# Side-chain swaps in a minibinder against human ISCU

The target is the human iron-sulfur cluster assembly enzyme ISCU.

Target sequence: YHKKVVDHYENPRNVGSLDKTSKNVGTGLVGAPACGDVMKLQIQVDEKGKIVDARFKTFGCGSAIASSSLATEWVKGKTVEEALTIKNTDIAKELCLPPVKLHCSMLAEDAIKAALADYKLKQEPKKGEAEKK

Starting minibinder: ENEVLIPESEESERIVEDFWDRLEILYEKYYGMPSRYKEYYREFNEIYREFVRRLRKKYPKLFKKYMDKGKYMLEFIRDKNGRSRLAFVKKQ

This is the structural model for those sequences.
Amino acid sequence: YHKKVVDHYENPRNVGSLDKTSKNVGTGLVGAPACGDVMKLQIQVDEKGKIVDARFKTFGCGSAIASSSLATEWVKGKTVEEALTIKNTDIAKELCLPPVKLHCSMLAEDAIKAALADYKLKQEPKKGEAEKK
Amino acid sequence: ENEVLIPESEESERIVEDFWDRLEILYEKYYGMPSRYKEYYREFNEIYREFVRRLRKKYPKLFKKYMDKGKYMLEFIRDKNGRSRLAFVKKQ
């Protein structure tokens, strides 16, 4: 593994969980358990639309752990819209992932997007459609 | 068909939640103990087999069609709305 992968693997950032029932928390679940790589990535968004906390738990190889660890570092402090621009190719370049491990950065991008989509759906008013008359 | 979503129901959501809850307990049990990776892997596979068993019991026709012939695997993917969904995903 590249030294940045080893650093994130040995010193993972933002390991943990957030309350998935909170309106301000988005949860992303991705990966194939039979392949040994599954990711949970969660974000907490404040009133201004900024990600103020990000947590992950990843069950997989060192590249999968490093990708999700880096992803949580990168999303913190960004708005929801800014975090949507994070690409797997950026994660793979930063971690110097070999071709056989590129799917780990793709899972991390998917995890970010799933968490953001979950958050956005929680913000939609349930009663808004009942008022359209 | 490359991806076939598993239906959302109260029971399937409980099965998925229990799977992730058990993985979190497993993570906390072995965190910082790399020398115990064989026990970790064994317990992970036990949790996964129970997860599959419960889903197969709920959706026996879907599992017979997609999983039991070996052409698909279970995967958490993003659906058209970007949300996490469990699916049968065609092996490449």

Every structure and outcome here is a computed prediction, and none rests on a measurement.

## 1. Y27H and R78V

Together, Y27H and R78V are predicted to weaken binding greatly. On the binder's first helix, Y27 lies against target V15, K57 and F59, and the smaller, more polar histidine loses V15. On its second strand, R78 reaches target D110, K113 and A114, whereas valine meets only D110. Either swap could be responsible, and the starting design remains the running best.

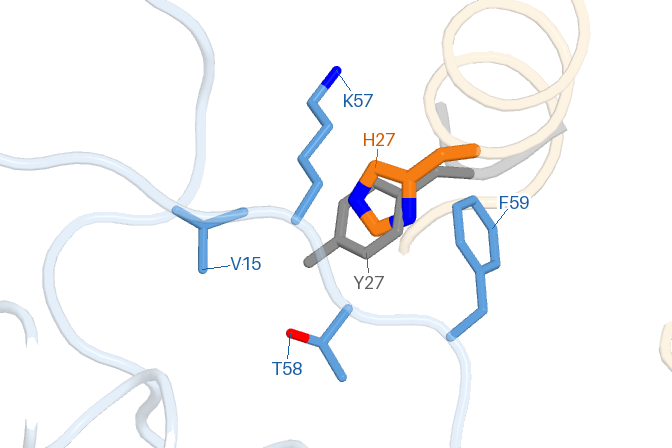
Y27H beside target V15, K57 and F59, with the old side chain gray, the new one orange and target residues blue. Each close-up shows one of several predicted models, with close polar atoms joined by dashes; the text follows the consensus of the predictions, so the two can differ.

## 2. E24Y and Y40W

With E24Y and Y40W, predicted binding is about the same. In the first helix, tyrosine gives up E24's salt bridges to target K40 and K57 and its hydrogen bond to S17, resting on G16 and K57. In the second, tryptophan settles against target F59, which Y40 only grazes. Added packing may offset the lost charge pairing. Neither swap is kept.

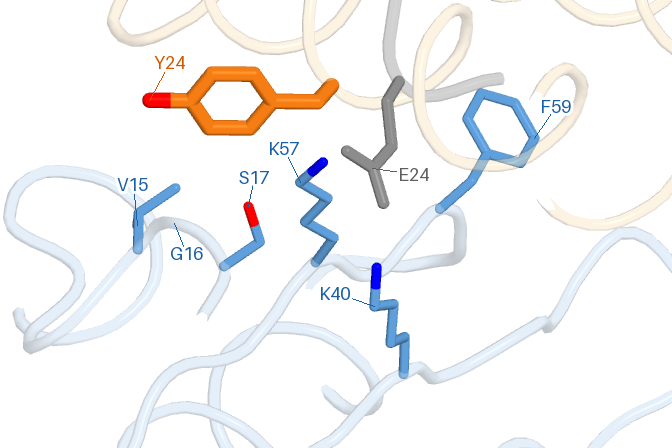
E24Y among target G16, S17, K40 and K57.

## 3. G82L

The G82L mutant is expected to be a far weaker binder. G82, on the binder's third strand, just brushes the target helix bearing K113, A114 and A117. With leucine, the binder cannot be placed reliably on ISCU, so there are no trustworthy contacts to explain the loss. Glycine stays.

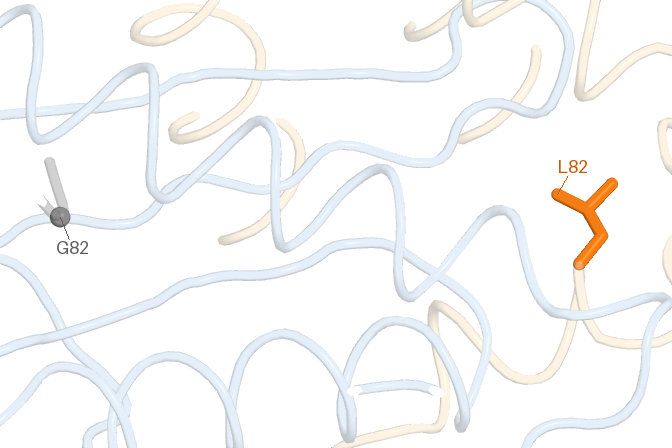
G82L, with the old binder laid onto the new pose and no target residue near enough to draw.

## 4. E24D

E24D is predicted to strengthen binding, and this mutant becomes the running best. Aspartate keeps the salt bridges to target K40 and K57, though here it lacks the hydrogen bond to S17, and binder F44 gains contact with target V38. The shorter acid may hold the same lysines with less flexibility to lose on binding.

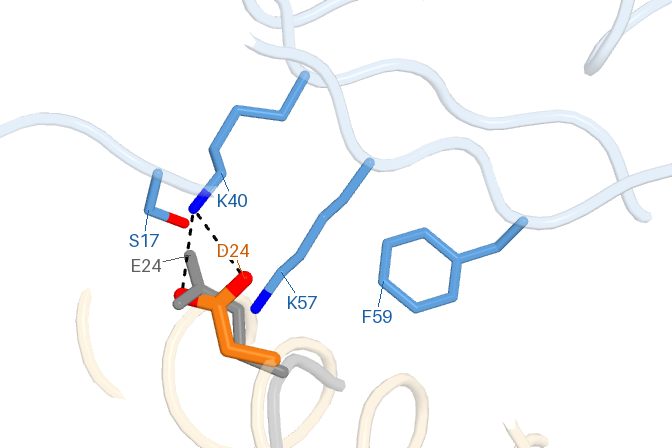
E24D with target S17, K40, K57 and F59.

## 5. Y27A

The modelled interface deteriorates with Y27A. Alanine still touches target F59 but cannot span to V15 and K57 as the ring does, and binder E28 loses its salt bridge to target K57. Binder Y31 finds new contacts with target F56, T58 and I65, apparently too little compensation. The swap is dropped.

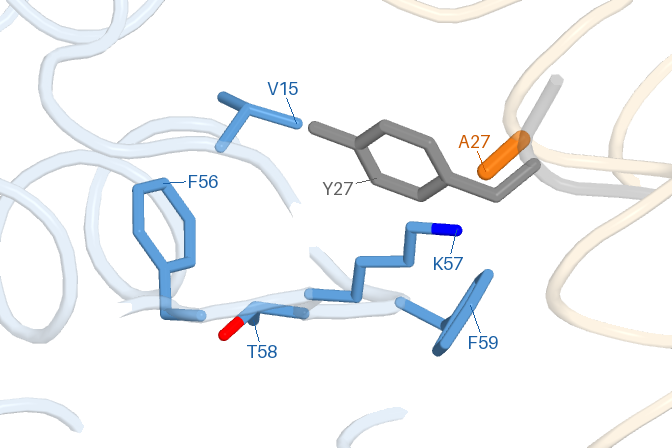
Y27A facing target V15, K57, T58 and F59.

## 6. Y27F

Y27F leaves predicted binding essentially unchanged. Phenylalanine covers target V15, K57 and F59 just as tyrosine does. Set beside the alanine result, this suggests that the ring does the work and the hydroxyl adds little. The running best retains tyrosine.

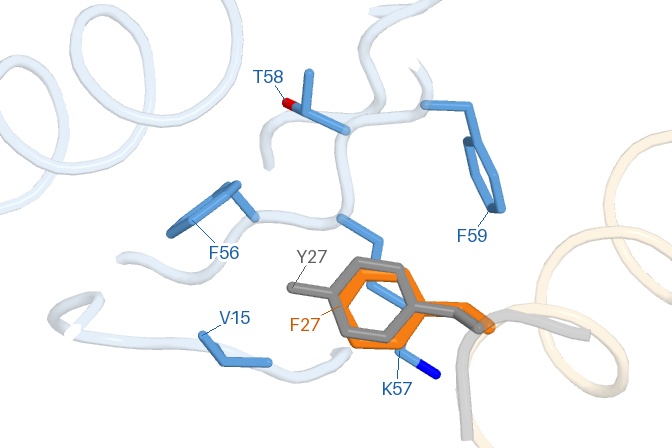
Y27F next to target V15, K57 and F59.

## 7. D24Q and E75L

The mutant carrying D24Q and E75L is predicted to bind far more weakly. Neutral glutamine lies against target K57 but forfeits the salt bridges to K40 and K57. On the binder's second strand, leucine keeps E75's contact with target A32 and loses G31. Lost charge pairing is a plausible cause, though the swaps are not separated here. Both are discarded.

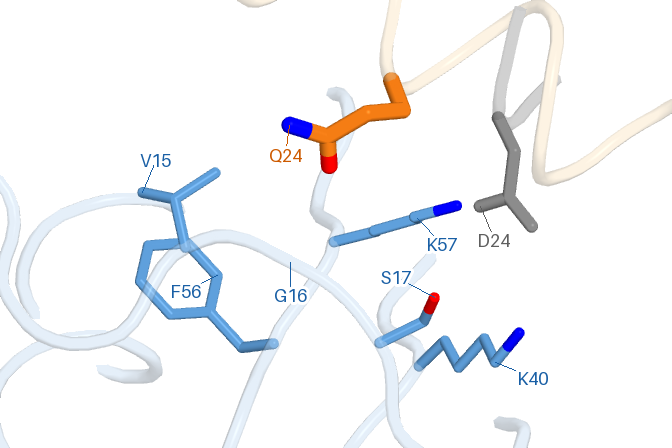
D24Q near target S17, K40 and K57.

## 8. E28D and R78V

With E28D and R78V, the modelled interface improves, and both swaps enter the running best. In the first helix, D28 preserves the salt bridge to target K57. Valine stays against target D110 but gives up arginine's salt bridge there and its reach to K113 and A114. These contacts do not explain the gain, and neither swap can claim it alone. Since R78V is tolerated here, Y27H looks the likelier culprit in mutant 1.

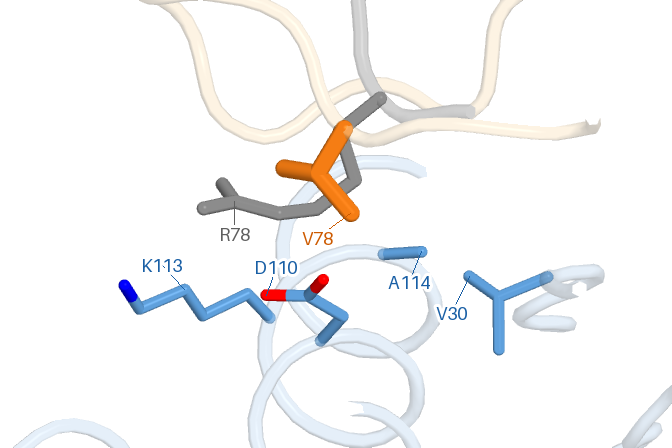
R78V alongside target V30, D110, K113 and A114.

## 9. Y27Q and E75Y

Combining Y27Q with E75Y is predicted to weaken binding sharply. Glutamine hydrogen-bonds to the backbone of target T58 but loses V15, as does binder Y31. Tyrosine at binder position 75 touches target A32, just as glutamate does. Suspicion therefore falls on the loss of the Y27 ring, although the pair cannot prove it. Neither swap goes forward.

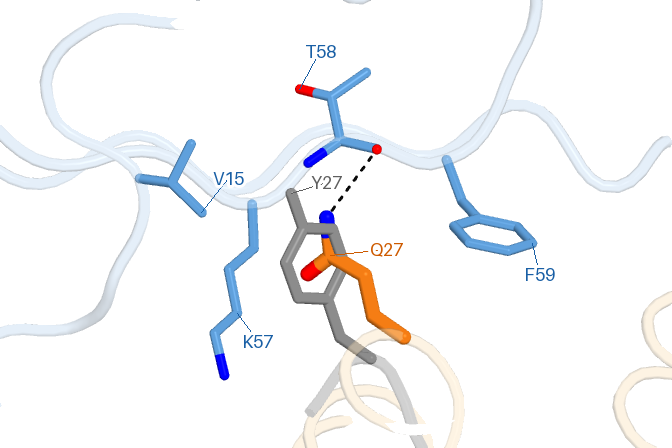
Y27Q with target V15, K57, T58 and F59.

## 10. G82L

Made on the current running best, G82L has little effect on predicted binding and is not kept. Leucine rests on target K113, which glycine only skims. The contrast with mutant 3 shows how much the background matters: the binder now carries E24D, E28D and R78V. Removing the arginine from the same stretch of target helix may have made room, but that is conjecture.

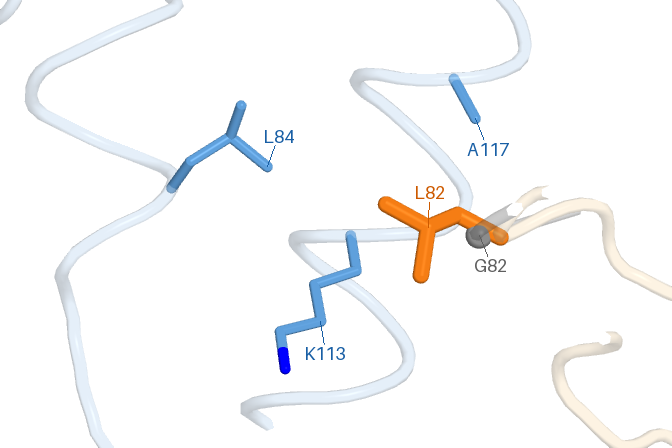
G82L near target L84, K113 and A117.

## 11. F19I and S84R

F19I with S84R is expected to give a much weaker binder. In the running best, F19 of the first helix sits on target P33, and S84 of the third strand hydrogen-bonds to the backbone of target L29. The mutant has no dependable bound arrangement. Arginine may be too bulky for the serine's site, but the cause is unresolved, and both swaps are set aside.

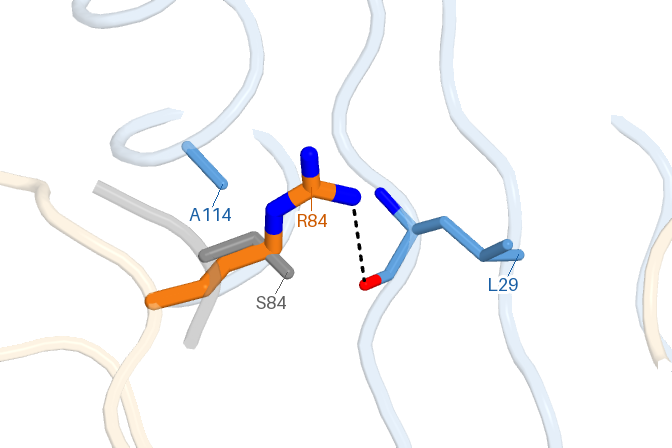
S84R with target L29 and A114.

## 12. W20F

The modelled interface probably deteriorates with W20F. From the first helix, tryptophan spreads over target L29, V38, M39 and K40, while phenylalanine reaches only L29 and V38. Binder F44 also loses target V38. The broader indole seems better suited to this stretch of sheet, and W20 stays.

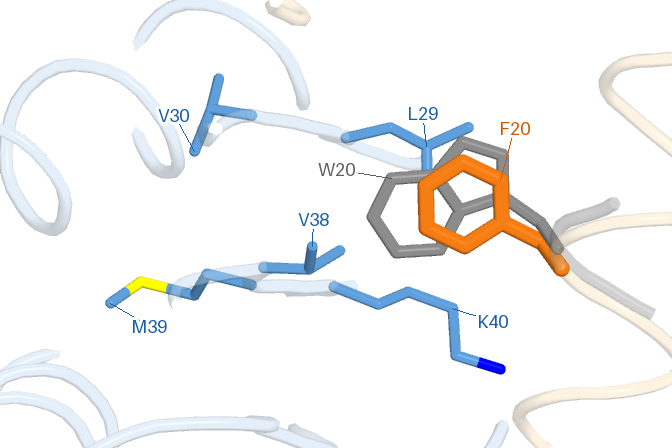
W20F over target L29, V38, M39 and K40.

## 13. Y40M

The Y40M mutant is predicted to bind more tightly and takes over as the running best. Methionine touches target F59, as tyrosine does, so the differences lie around it: binder L26 and Y41 now also meet F59, and binder Y27 reaches target T58. A slimmer, flexible side chain may let both binder helices close around the target's phenyl ring.

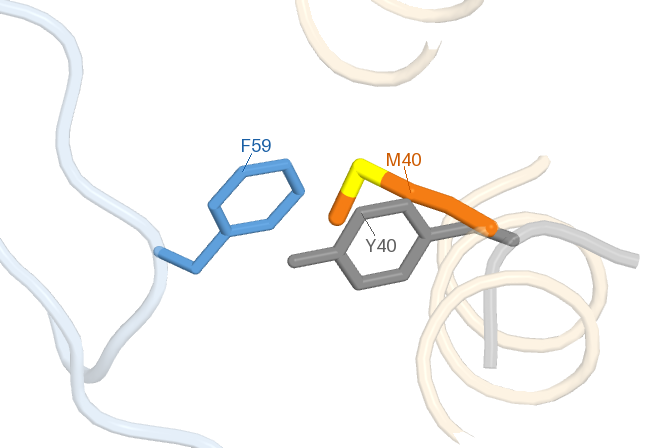
Y40M beside target F59.

## 14. F19M

Predicted binding holds steady with F19M. Methionine does not maintain the ring's contact with target P33, while binder G82 gains a backbone hydrogen bond to target A114. Either these changes balance or the F19 contact contributes little. The running best is unchanged.

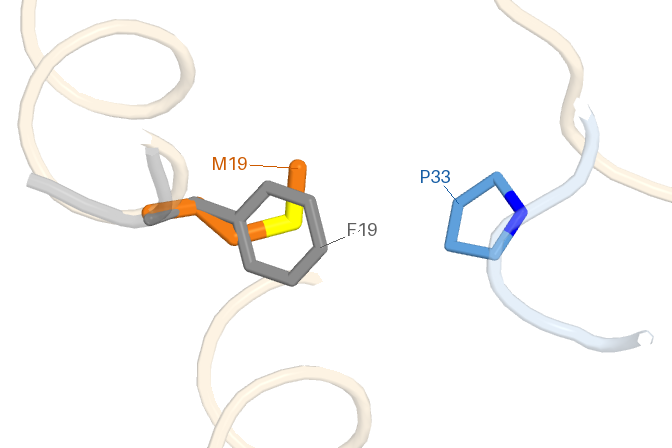
F19M next to target P33.

## 15. Y27L and V78Y

When Y27L and V78Y are combined, the modelled interface deteriorates badly. Leucine retains target K57, T58 and F59 but misses V15. Binder Y78 keeps target D110 and adds V30 and a hydrogen bond to the G31 backbone. The whole binder shifts, however, and its W20 comes off target V38 and M39. The local gains seem not to repay those losses, and neither swap is retained.

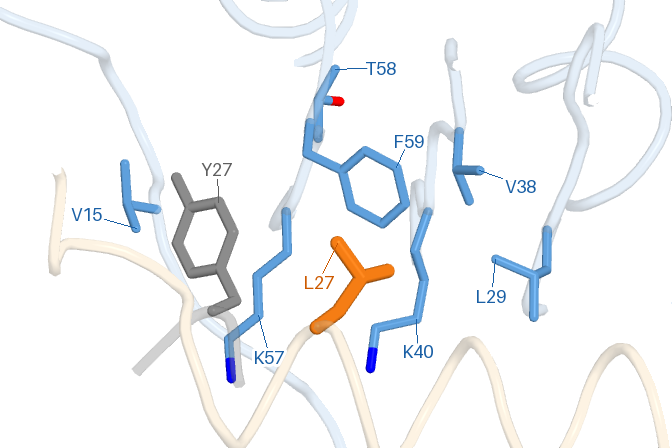
Y27L among target V15, K57, T58 and F59.

## 16. Y41T and G82F

Y41T plus G82F is expected to bind about as well as the running best. In the second helix, threonine loses Y41's contact with target F59 and its hydrogen bond to the G60 backbone. Binder F82 leans on target K113, and binder V78 picks up A114 on the same target helix. Gain and loss may cancel, and the pair is not adopted.

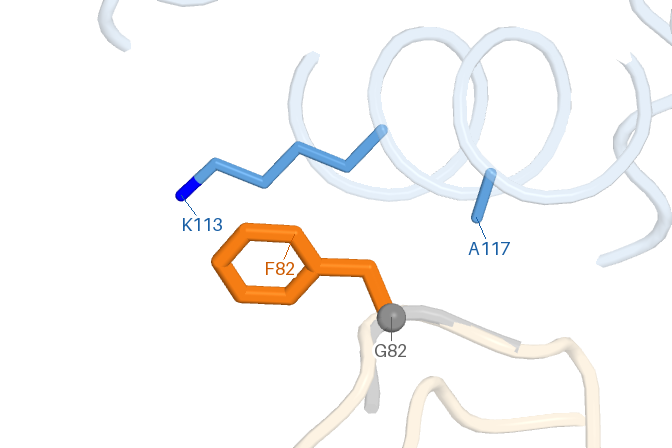
G82F by target K113 and A117.

## 17. L23W and Y31L

L23W and Y31L together make no appreciable difference to predicted binding. L23 of the first helix touches only target F59, whereas tryptophan also extends across V38, K40, K57 and T58. In the following loop, leucine lets go of target P12 and V15, and binder D24 loses its hydrogen bond to target S17. These losses may mask a benefit from the larger ring. The running best stands.

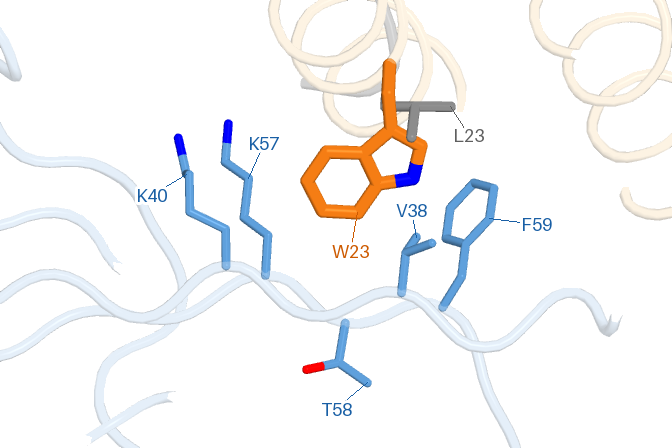
L23W facing target V38, K40, K57, T58 and F59.

## 18. E75V

The modelled interface is no better or worse with E75V, which is not kept. Valine contacts target A32 just as glutamate does, so the charge appears dispensable. That points, indirectly, to the partner swaps as the main trouble in mutants 7 and 9.

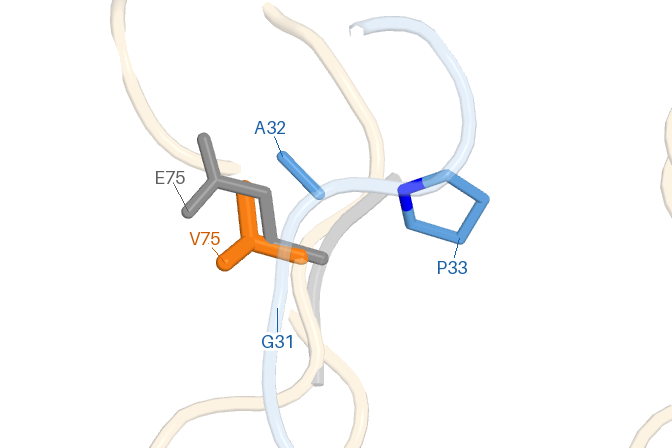
E75V beside target G31, A32 and P33.

## 19. W20I and D24W

With W20I and D24W, the mutant is predicted to bind much more weakly and is discarded. Isoleucine holds only target L29, losing V38 and M39. The new tryptophan lies across target K40, K57, T58 and F59, but without aspartate's salt bridges or its hydrogen bond to S17. Binder Y27 also loses target V15 and K57. Both swaps plausibly contribute.

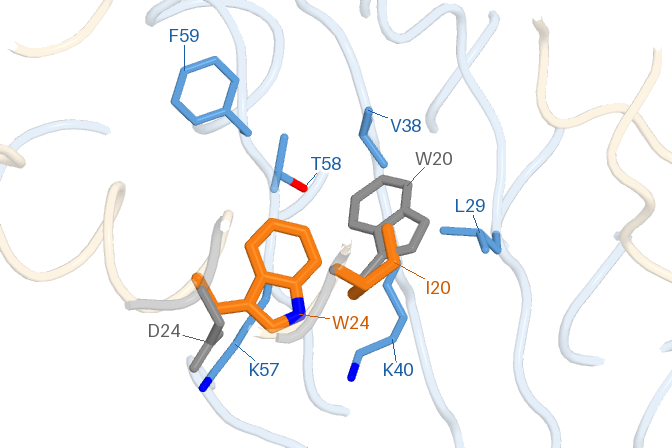
D24W and W20I with target L29, V38, K40, K57 and F59, the old binder laid onto the new pose.

## The best design and what ISCU wants

The best design overall is mutant 13, which carries E24D, E28D, Y40M and R78V. Its interface is modelled with confidence, and it is predicted to bind far more tightly than the starting design.

Final sequence: ENEVLIPESEESERIVEDFWDRLDILYDKYYGMPSRYKEMYREFNEIYREFVRRLRKKYPKLFKKYMDKGKYMLEFIVDKNGRSRLAFVKKQ

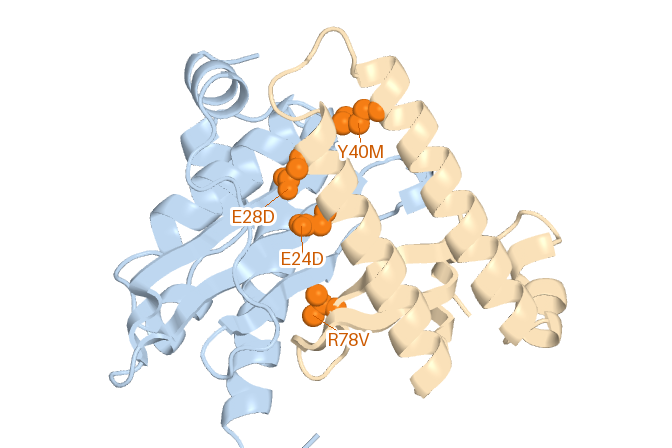
The final complex, with ISCU pale blue, the binder pale orange and side chains that differ from the start as orange spheres.

The predictions favor broad hydrophobic cover of the target's sheet. Binder position 20 probably does best with tryptophan, lying over target L29, V38 and M39. Position 27 prefers tyrosine or phenylalanine: every other residue tried there loses target V15 and belongs to a mutant with weaker predicted binding, though only alanine is tested alone. Around target F59, methionine is favored at binder position 40, in company with L23, L26, Y41 and F44.

Beside this patch, the models favor short acids facing the target's lysines. Binder D24 pairs with target K40 and K57, and binder D28 with K57, although only the benefit of D24 is isolated. Binder E17 and D21 pair with target K20, and binder F76 and S84 hydrogen-bond to the target backbone at G31 and L29, but none of these is tested by a single swap.

Binder positions 19 and 75 look more forgiving, accepting methionine and valine respectively. Valine serves at 78 alongside D28, while bulk at 82 depends on the background. The predictions argue against shrinking W20, stripping the six-membered ring from 27, or removing the charge at 24 without compensation elsewhere. They also give no reason to add large side chains whose new contacts come at the expense of existing ones.